Researcher: A lone cysteine sits on a strand in the binding site of our target, a PRC-barrel domain-containing protein from Eubacteriales.

The target sequence is: MRRMRDIVRLPVIDLNSGERLGWVKDILYNEKDNTVSGIIVEKDSLLTHPLEDMSRDDIVSFGKDSLAVKNPEGKKISGASWSQKVGNKVFNGEGDIKGTIGDIYVDNTVQKVLGYEISDGLFADLMKGREAVFEENILCESQDVVVIEGGSLS

The starting minibinder, 65 residues long, is: NELTPEELMKLGFALYKEKGGEEAEKITEKRAKKLKKKYGKKSQQYRVTKHMIEVIKKLEAKKAQ

The predicted pose of the binder on its target:
């Protein structure tokens, strides 16, 4: 299990040339089936640093220190993004605020989103750590808010 | 004047607890229509209120199980 934060800012290496194409700026995933759609790459350019979409299908490996890609086609990707999700409020079914999304968990092959790391503020995080909420315990989510299962309804 | 995502969700949960699922859904749908006209369908106000409708439906579905 990996955190998306540990993948963001990693270098993106083209396997064919051995050159660095840029750095991971963001990660996108499909909320409906929790599949990783791909990444947004900030290009390594002398004059500008444009953003480019790279499909998950073009990524050969997610290494500890770099990503390897092959034949990137620049296909547009869609979905929820790590950068947009972090900081969103988390509620339970009773309407209680449980905290905010601190990070997103993925499997070791970065194919599937497994759940969220919940932050309850800096002090609480230091005293008790952060909790995890896994996909099977999410009631519904949107671009703006996540609602998890739990609490008494009535 | 404008409610935050947190305030909109809390309003929706309060309606659900007081009115029950059927009535809360009706009220929230009417609010969503007004917010869509006032701020547009891409606004956070509309999106969060629409999402609350989905939350209400899912909470009701779980009670029926």
């Amino acid at each position: 299990m990996r955190r998306m934060r540990d993948i963001v800012r990693l270098p993106v290496i083209d396997l064919n040339s051995g050159e660095r194409l840029g750095w991971v700026k963001d990660i996108l995933y499909n909320e409906k089936d929790n599949t990783v759609s791909g990444i947004i790459v900030e290009k390594d350019s002398l004059l500008t640093h444009p953003l480019e979409d790279m499909s998950r299908d073009d990524i050969v490996s997610f290494g500890k220190d770099s990503l390897a890609v092959k034949n990137p086609e620049g296909k547009k990707i869609s979905g929820a993004s790590w950068s947009q999700k972090v900081g969103n409020k988390v509620f339970n079914g009773e309407g209680d605020i449980k905290g905010t999304i601190g990070d997103i968990y993925v499997d070791n092959t970065v194919q599937k989103v497994l759940g969220y790391e919940i932050s309850d503020g800096l002090f609480a995080d230091l005293m008790k750590g952060r909790e995890a909420v896994f996909e099977e315990n999410i009631l519904c989510e949107s671009q703006d808010v996540v609602v998890i299962e739990g609490g008494s309804l009535s | 004047n404008e409610l935050t995502p947190e305030e909109l969700m809390k309003l929706g949960f309060a309606l659900y607890k007081e009115k029950g699922g059927e009535e809360a859904e009706k009220i929230t749908e009417k609010r969503a229509k007004k917010l869509k006209k006032k701020y547009g369908k891409k606004s956070q106000q509309y999106r969060v209120t629409k999402h609350m409708i989905e939350v209400i439906k899912k909470l009701e579905a779980k009670k029926a199980q």

How do they meet?

Modeller: The structures and outcomes here all come from computational prediction, and none is an experimental measurement. Site residues numbered 89 and above are the target's, and lower numbers are the binder's. On binder helix 1, E6, M9, K10 and F13 cover a patch around F91 and I97. Helix 3 lays H51, V55 and K58 against that cysteine, C140, with L59 on L139 and R47 forming a salt bridge to D144.

Researcher: What does Q44R+M52F do?

Modeller: It is expected to help, so this mutant becomes the parent for further substitutions. Q44's hydrogen bond to D144 gives way to a glancing arginine contact, while E6 gains packing against K89. Position 52 has no lasting target contact either way. The contacts do not clearly explain the gain, and neither substitution can be credited alone.

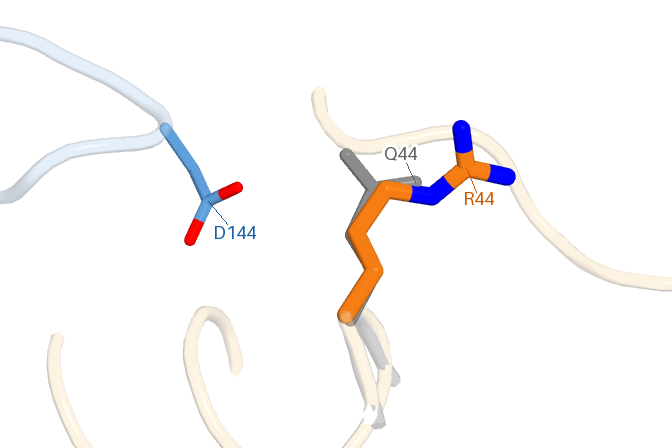
Q44R beside target D144, with the old side chain gray, the new one orange and target residues blue. Here and below, any dashes link polar atoms that lie close in one sampled model; the text goes by what most predictions agree on, which may be fewer bonds.

Researcher: And V48K?

Modeller: That is expected to hurt badly. V48 rests against D144, but with lysine the binder has no reliable placement. Although lysine could in principle pair with aspartate, this spot may lack room for a long, charged chain.

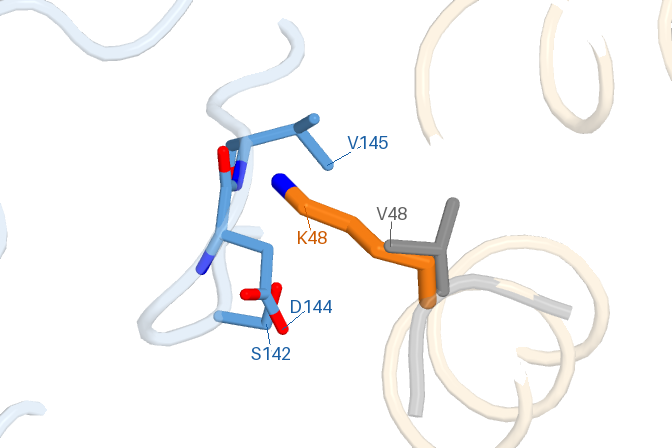
V48K laid onto the parent's pose, near target S142, D144 and V145.

Researcher: How does H51Y fare?

Modeller: Tyrosine is expected to hurt. It keeps histidine's packing on C140, E141 and S142, adds V145 and V147, and hydrogen-bonds to the backbone of C140 and V147. Elsewhere, though, E6 loses F91 and R47 loses Q143. Accommodating the tyrosine may shift the binder at the expense of other contacts.

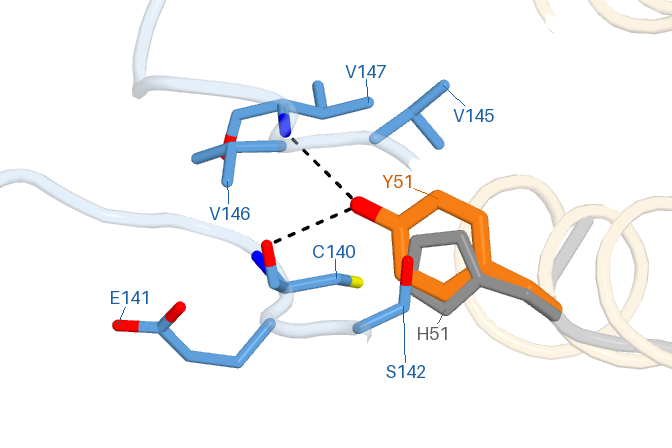
H51Y among target C140, E141, S142, V145 and V147.

Researcher: What about F13T?

Modeller: It is expected to hurt a great deal. F13 lies against F91 and the loop residues E94 and G95, and the mutant has no dependable pose. Glycine leaves the loop backbone accessible to a flat ring, and threonine is probably too short to cover it.

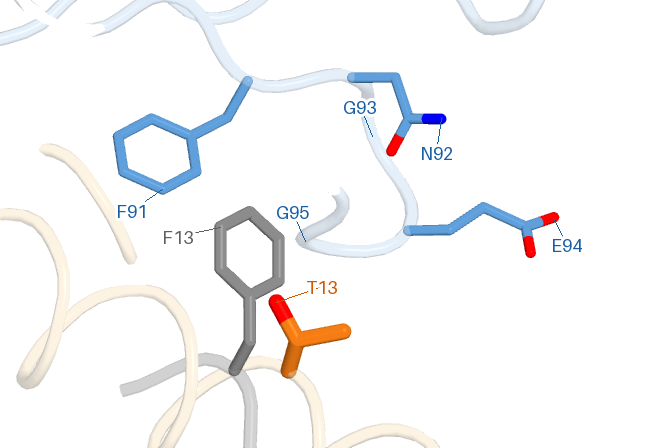
F13T beside target residues F91 through G95.

Researcher: And F13W+L59T?

Modeller: This pair is expected to hurt severely. In the parent, F13 covers F91 and its adjoining loop while L59 meets G93 and L139; the mutant cannot be placed with confidence. One side chain grows and the other becomes smaller and more polar, so either could be responsible.

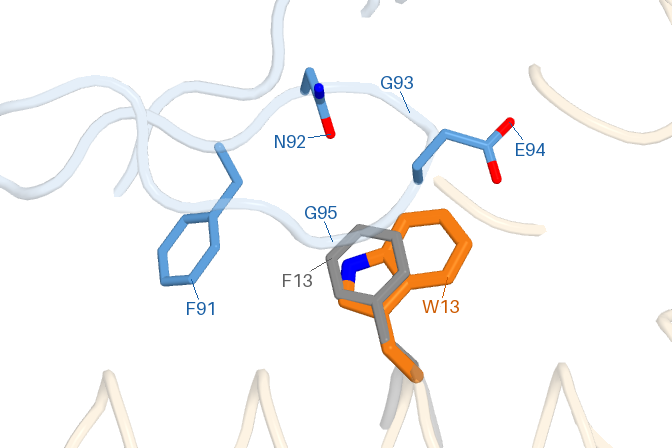
F13W laid onto the parent's pose, near target F91 through G95.

Researcher: What happens with E54G+L59I?

Modeller: Together they are expected to hurt greatly. E54 only grazes C140 and L59 sits on G93 and L139, but no convincing complex survives their replacement. Glycine may weaken helix 3, or isoleucine's branch near the backbone may fit poorly. This mutant cannot separate the two.

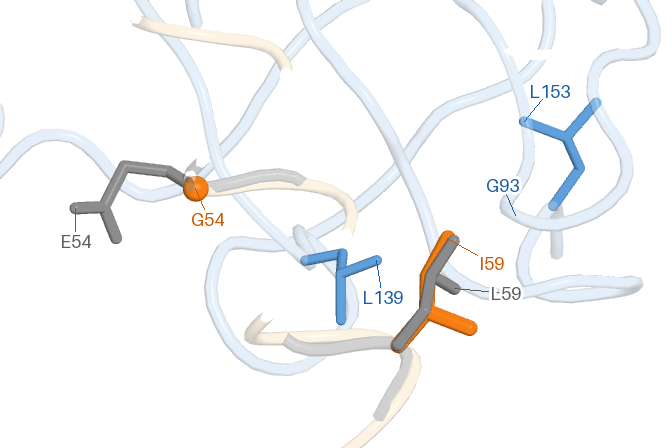
L59I and E54G, with target G93, L139 and L153.

Researcher: What about F13W alone?

Modeller: Even alone, it is expected to hurt badly. The packing on F91, E94 and G95 gives way to an uncertain pose, so tryptophan is enough to account for the result with L59T. With threonine also failing, I infer a space closely matched to phenylalanine.

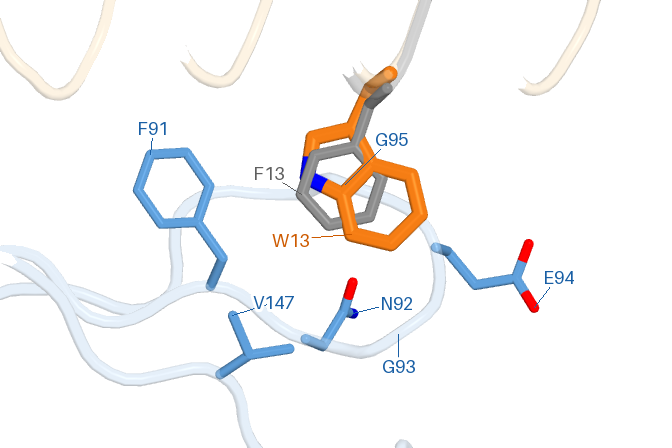
F13W near target F91 through G95 and V147.

Researcher: And L59E?

Modeller: Glutamate there is expected to hurt heavily. Leucine contacts G93 and L139, whereas the mutant finds no trustworthy position. Pressing a carboxylate against that largely nonpolar surface probably strips away its water without supplying a partner.

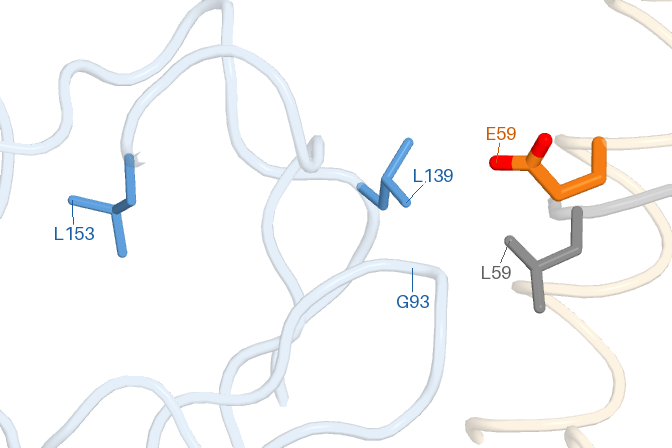
L59E beside target G93, L139 and L153.

Researcher: How about H51F?

Modeller: It is expected to help, and it joins Q44R+M52F in the parent. The ring retains C140, E141 and S142 and reaches V145 and V147, although V55 loses V147. A nonpolar ring plausibly suits those valines. Tyrosine reaches them too, which points to its hydroxyl as the liability, despite the hydrogen bonds it makes.

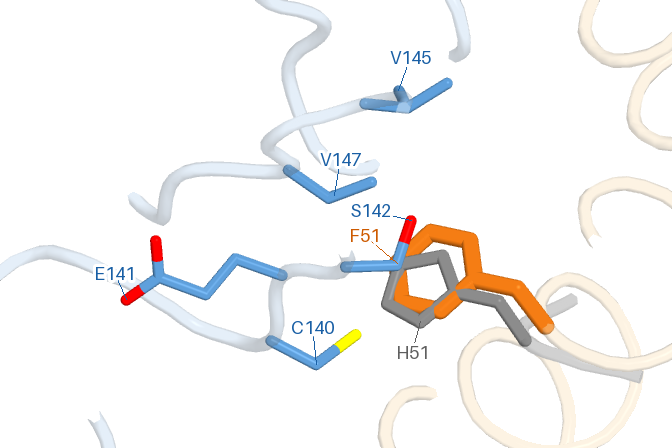
H51F among target C140, E141, S142, V145 and V147.

Researcher: What does R47N+V55I do?

Modeller: The combination is expected to hurt. Asparagine gives up R47's salt bridge to D144 and its packing on Q143. Isoleucine keeps C140 and adds V147, but F51 loses V147. The cost could lie in the missing charge pair, in competition for that valine, or both.

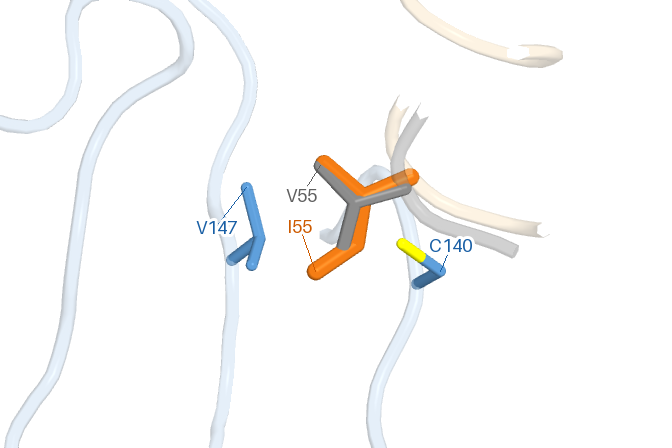
V55I beside target C140 and V147.

Researcher: And K10I+E54W?

Modeller: That mutant is expected to hurt sharply. K10 lies along I97, while isoleucine merely brushes F91 and I97. Tryptophan contacts C140, as E54 does in this parent. Lysine's reach may matter, or tryptophan may be too bulky, but these modest contact changes do not explain so large a drop.

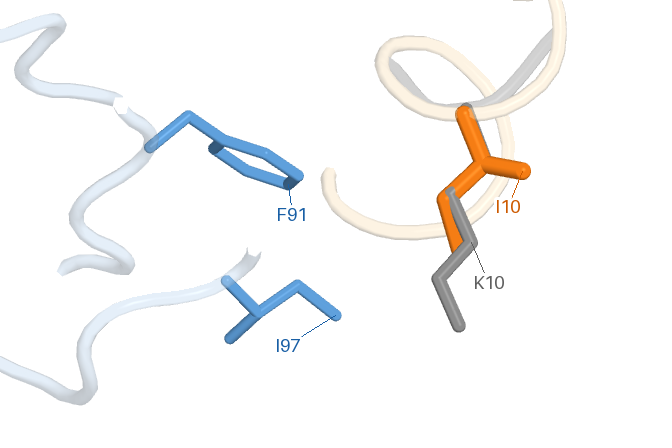
K10I near target F91 and I97.

Researcher: What about P5V+R44Q?

Modeller: These are expected to help, and both carry forward, returning position 44 to its starting residue. Proline only skims D144 and V145, whereas valine settles against V145. Glutamine restores the hydrogen bond to D144 that arginine lacks. L59 also gains L153, while E6 loses its packing on K89. Either the nonpolar contact or the hydrogen bond could supply the benefit.

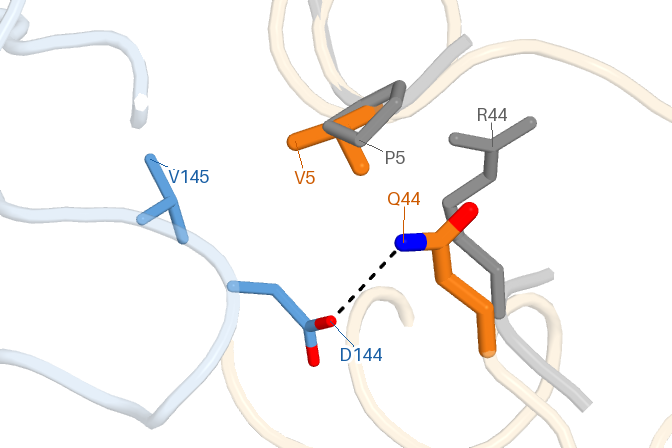
P5V and R44Q beside target D144 and V145.

Researcher: How does E23K fare?

Modeller: It is expected to make little difference, so the parent stays. Position 23 is on helix 2 and holds no target contact with either charge, which probably explains the tolerance.

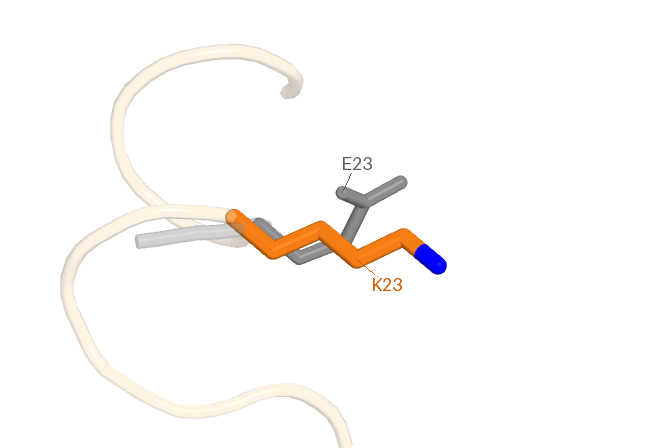
E23K, with no target residue close enough to draw.

Researcher: And Y16F+F51W?

Modeller: They are expected to hurt. Without its hydroxyl, residue 16 no longer meets L153. Tryptophan touches the same residues as F51, and V55 regains V147, but V5 loses V145, E54 loses C140 and L59 loses L153. The larger ring may displace its neighbours, though the loss at 16 could matter as much.

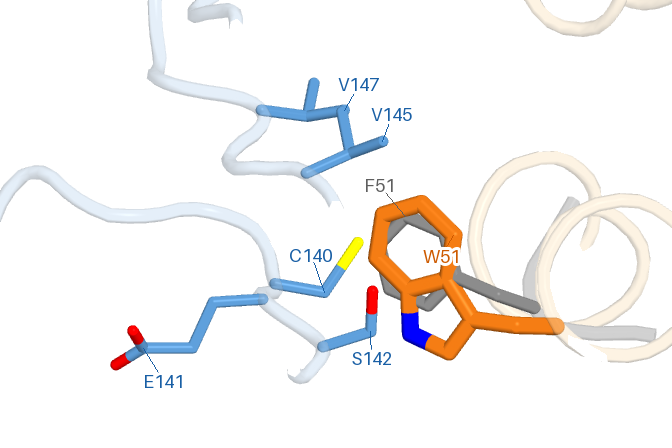
F51W among target C140, E141, S142, V145 and V147.

Researcher: What happens with E6L+M9L?

Modeller: The two leucines are expected to hurt. Residue 6 moves from I97 to F91, while residue 9 keeps F91 and V145. K10 also loses I97, and L59 loses L153. Branched side chains may seat helix 1 differently and leave I97 less covered, but neither substitution is isolated.

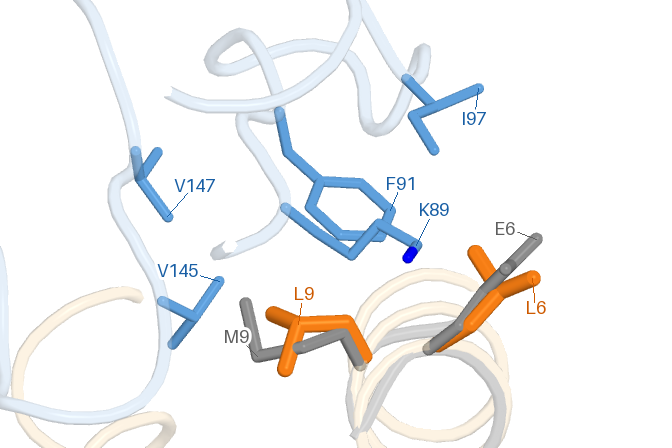
M9L and E6L near target K89, F91, I97, V145 and V147.

Researcher: And A61E?

Modeller: It is expected to be about neutral, and is not kept. Although position 61 lies on helix 3, neither alanine nor glutamate engages the target steadily.

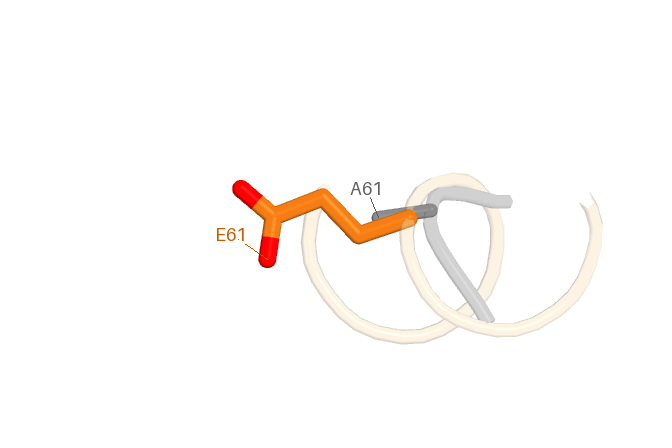
A61E, with no target residue near enough to show.

Researcher: Which design comes out best overall?

Modeller: The one carrying P5V+H51F+M52F. Together these are expected to help greatly relative to the start, and the interface is predicted with confidence.

Its sequence is: NELTVEELMKLGFALYKEKGGEEAEKITEKRAKKLKKKYGKKSQQYRVTKFFIEVIKKLEAKKAQ

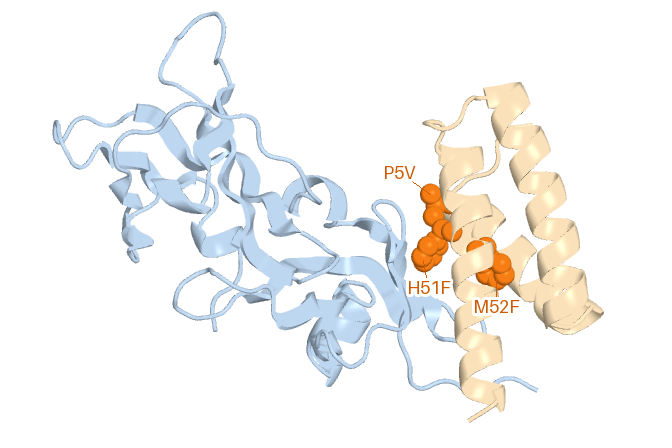
The final complex, with the target pale blue, the binder pale orange and the side chains changed by P5V+H51F+M52F as orange spheres.

Researcher: So what does this target want from a binder?

Modeller: The predictions favor two helices with closely sized nonpolar side chains: phenylalanine at 13 against F91 and the G93 to G95 loop, phenylalanine at 51 across C140, V145 and V147, and leucine at 59 against G93, L139 and L153. Around them, the favored design has V5 and M9 on V145, E6 and K10 on I97, Y16 on L153 and V55 on C140. The evidence for those, and for F52, comes only from paired substitutions.

At the acidic edges, it places Q44's hydrogen bond, R47's salt bridge and a compact V48 at D144, with K17 bonding to the backbone of E94 and K62 pairing with E149.

The predictions disfavor threonine or tryptophan at 13, tyrosine at 51, lysine at 48 and glutamate at 59, while charge changes at 23 and 61 offer nothing. They suggest choosing side chains for fit, because extra bulk, hydrophobicity or hydrogen bonds can come at the cost of neighbouring contacts.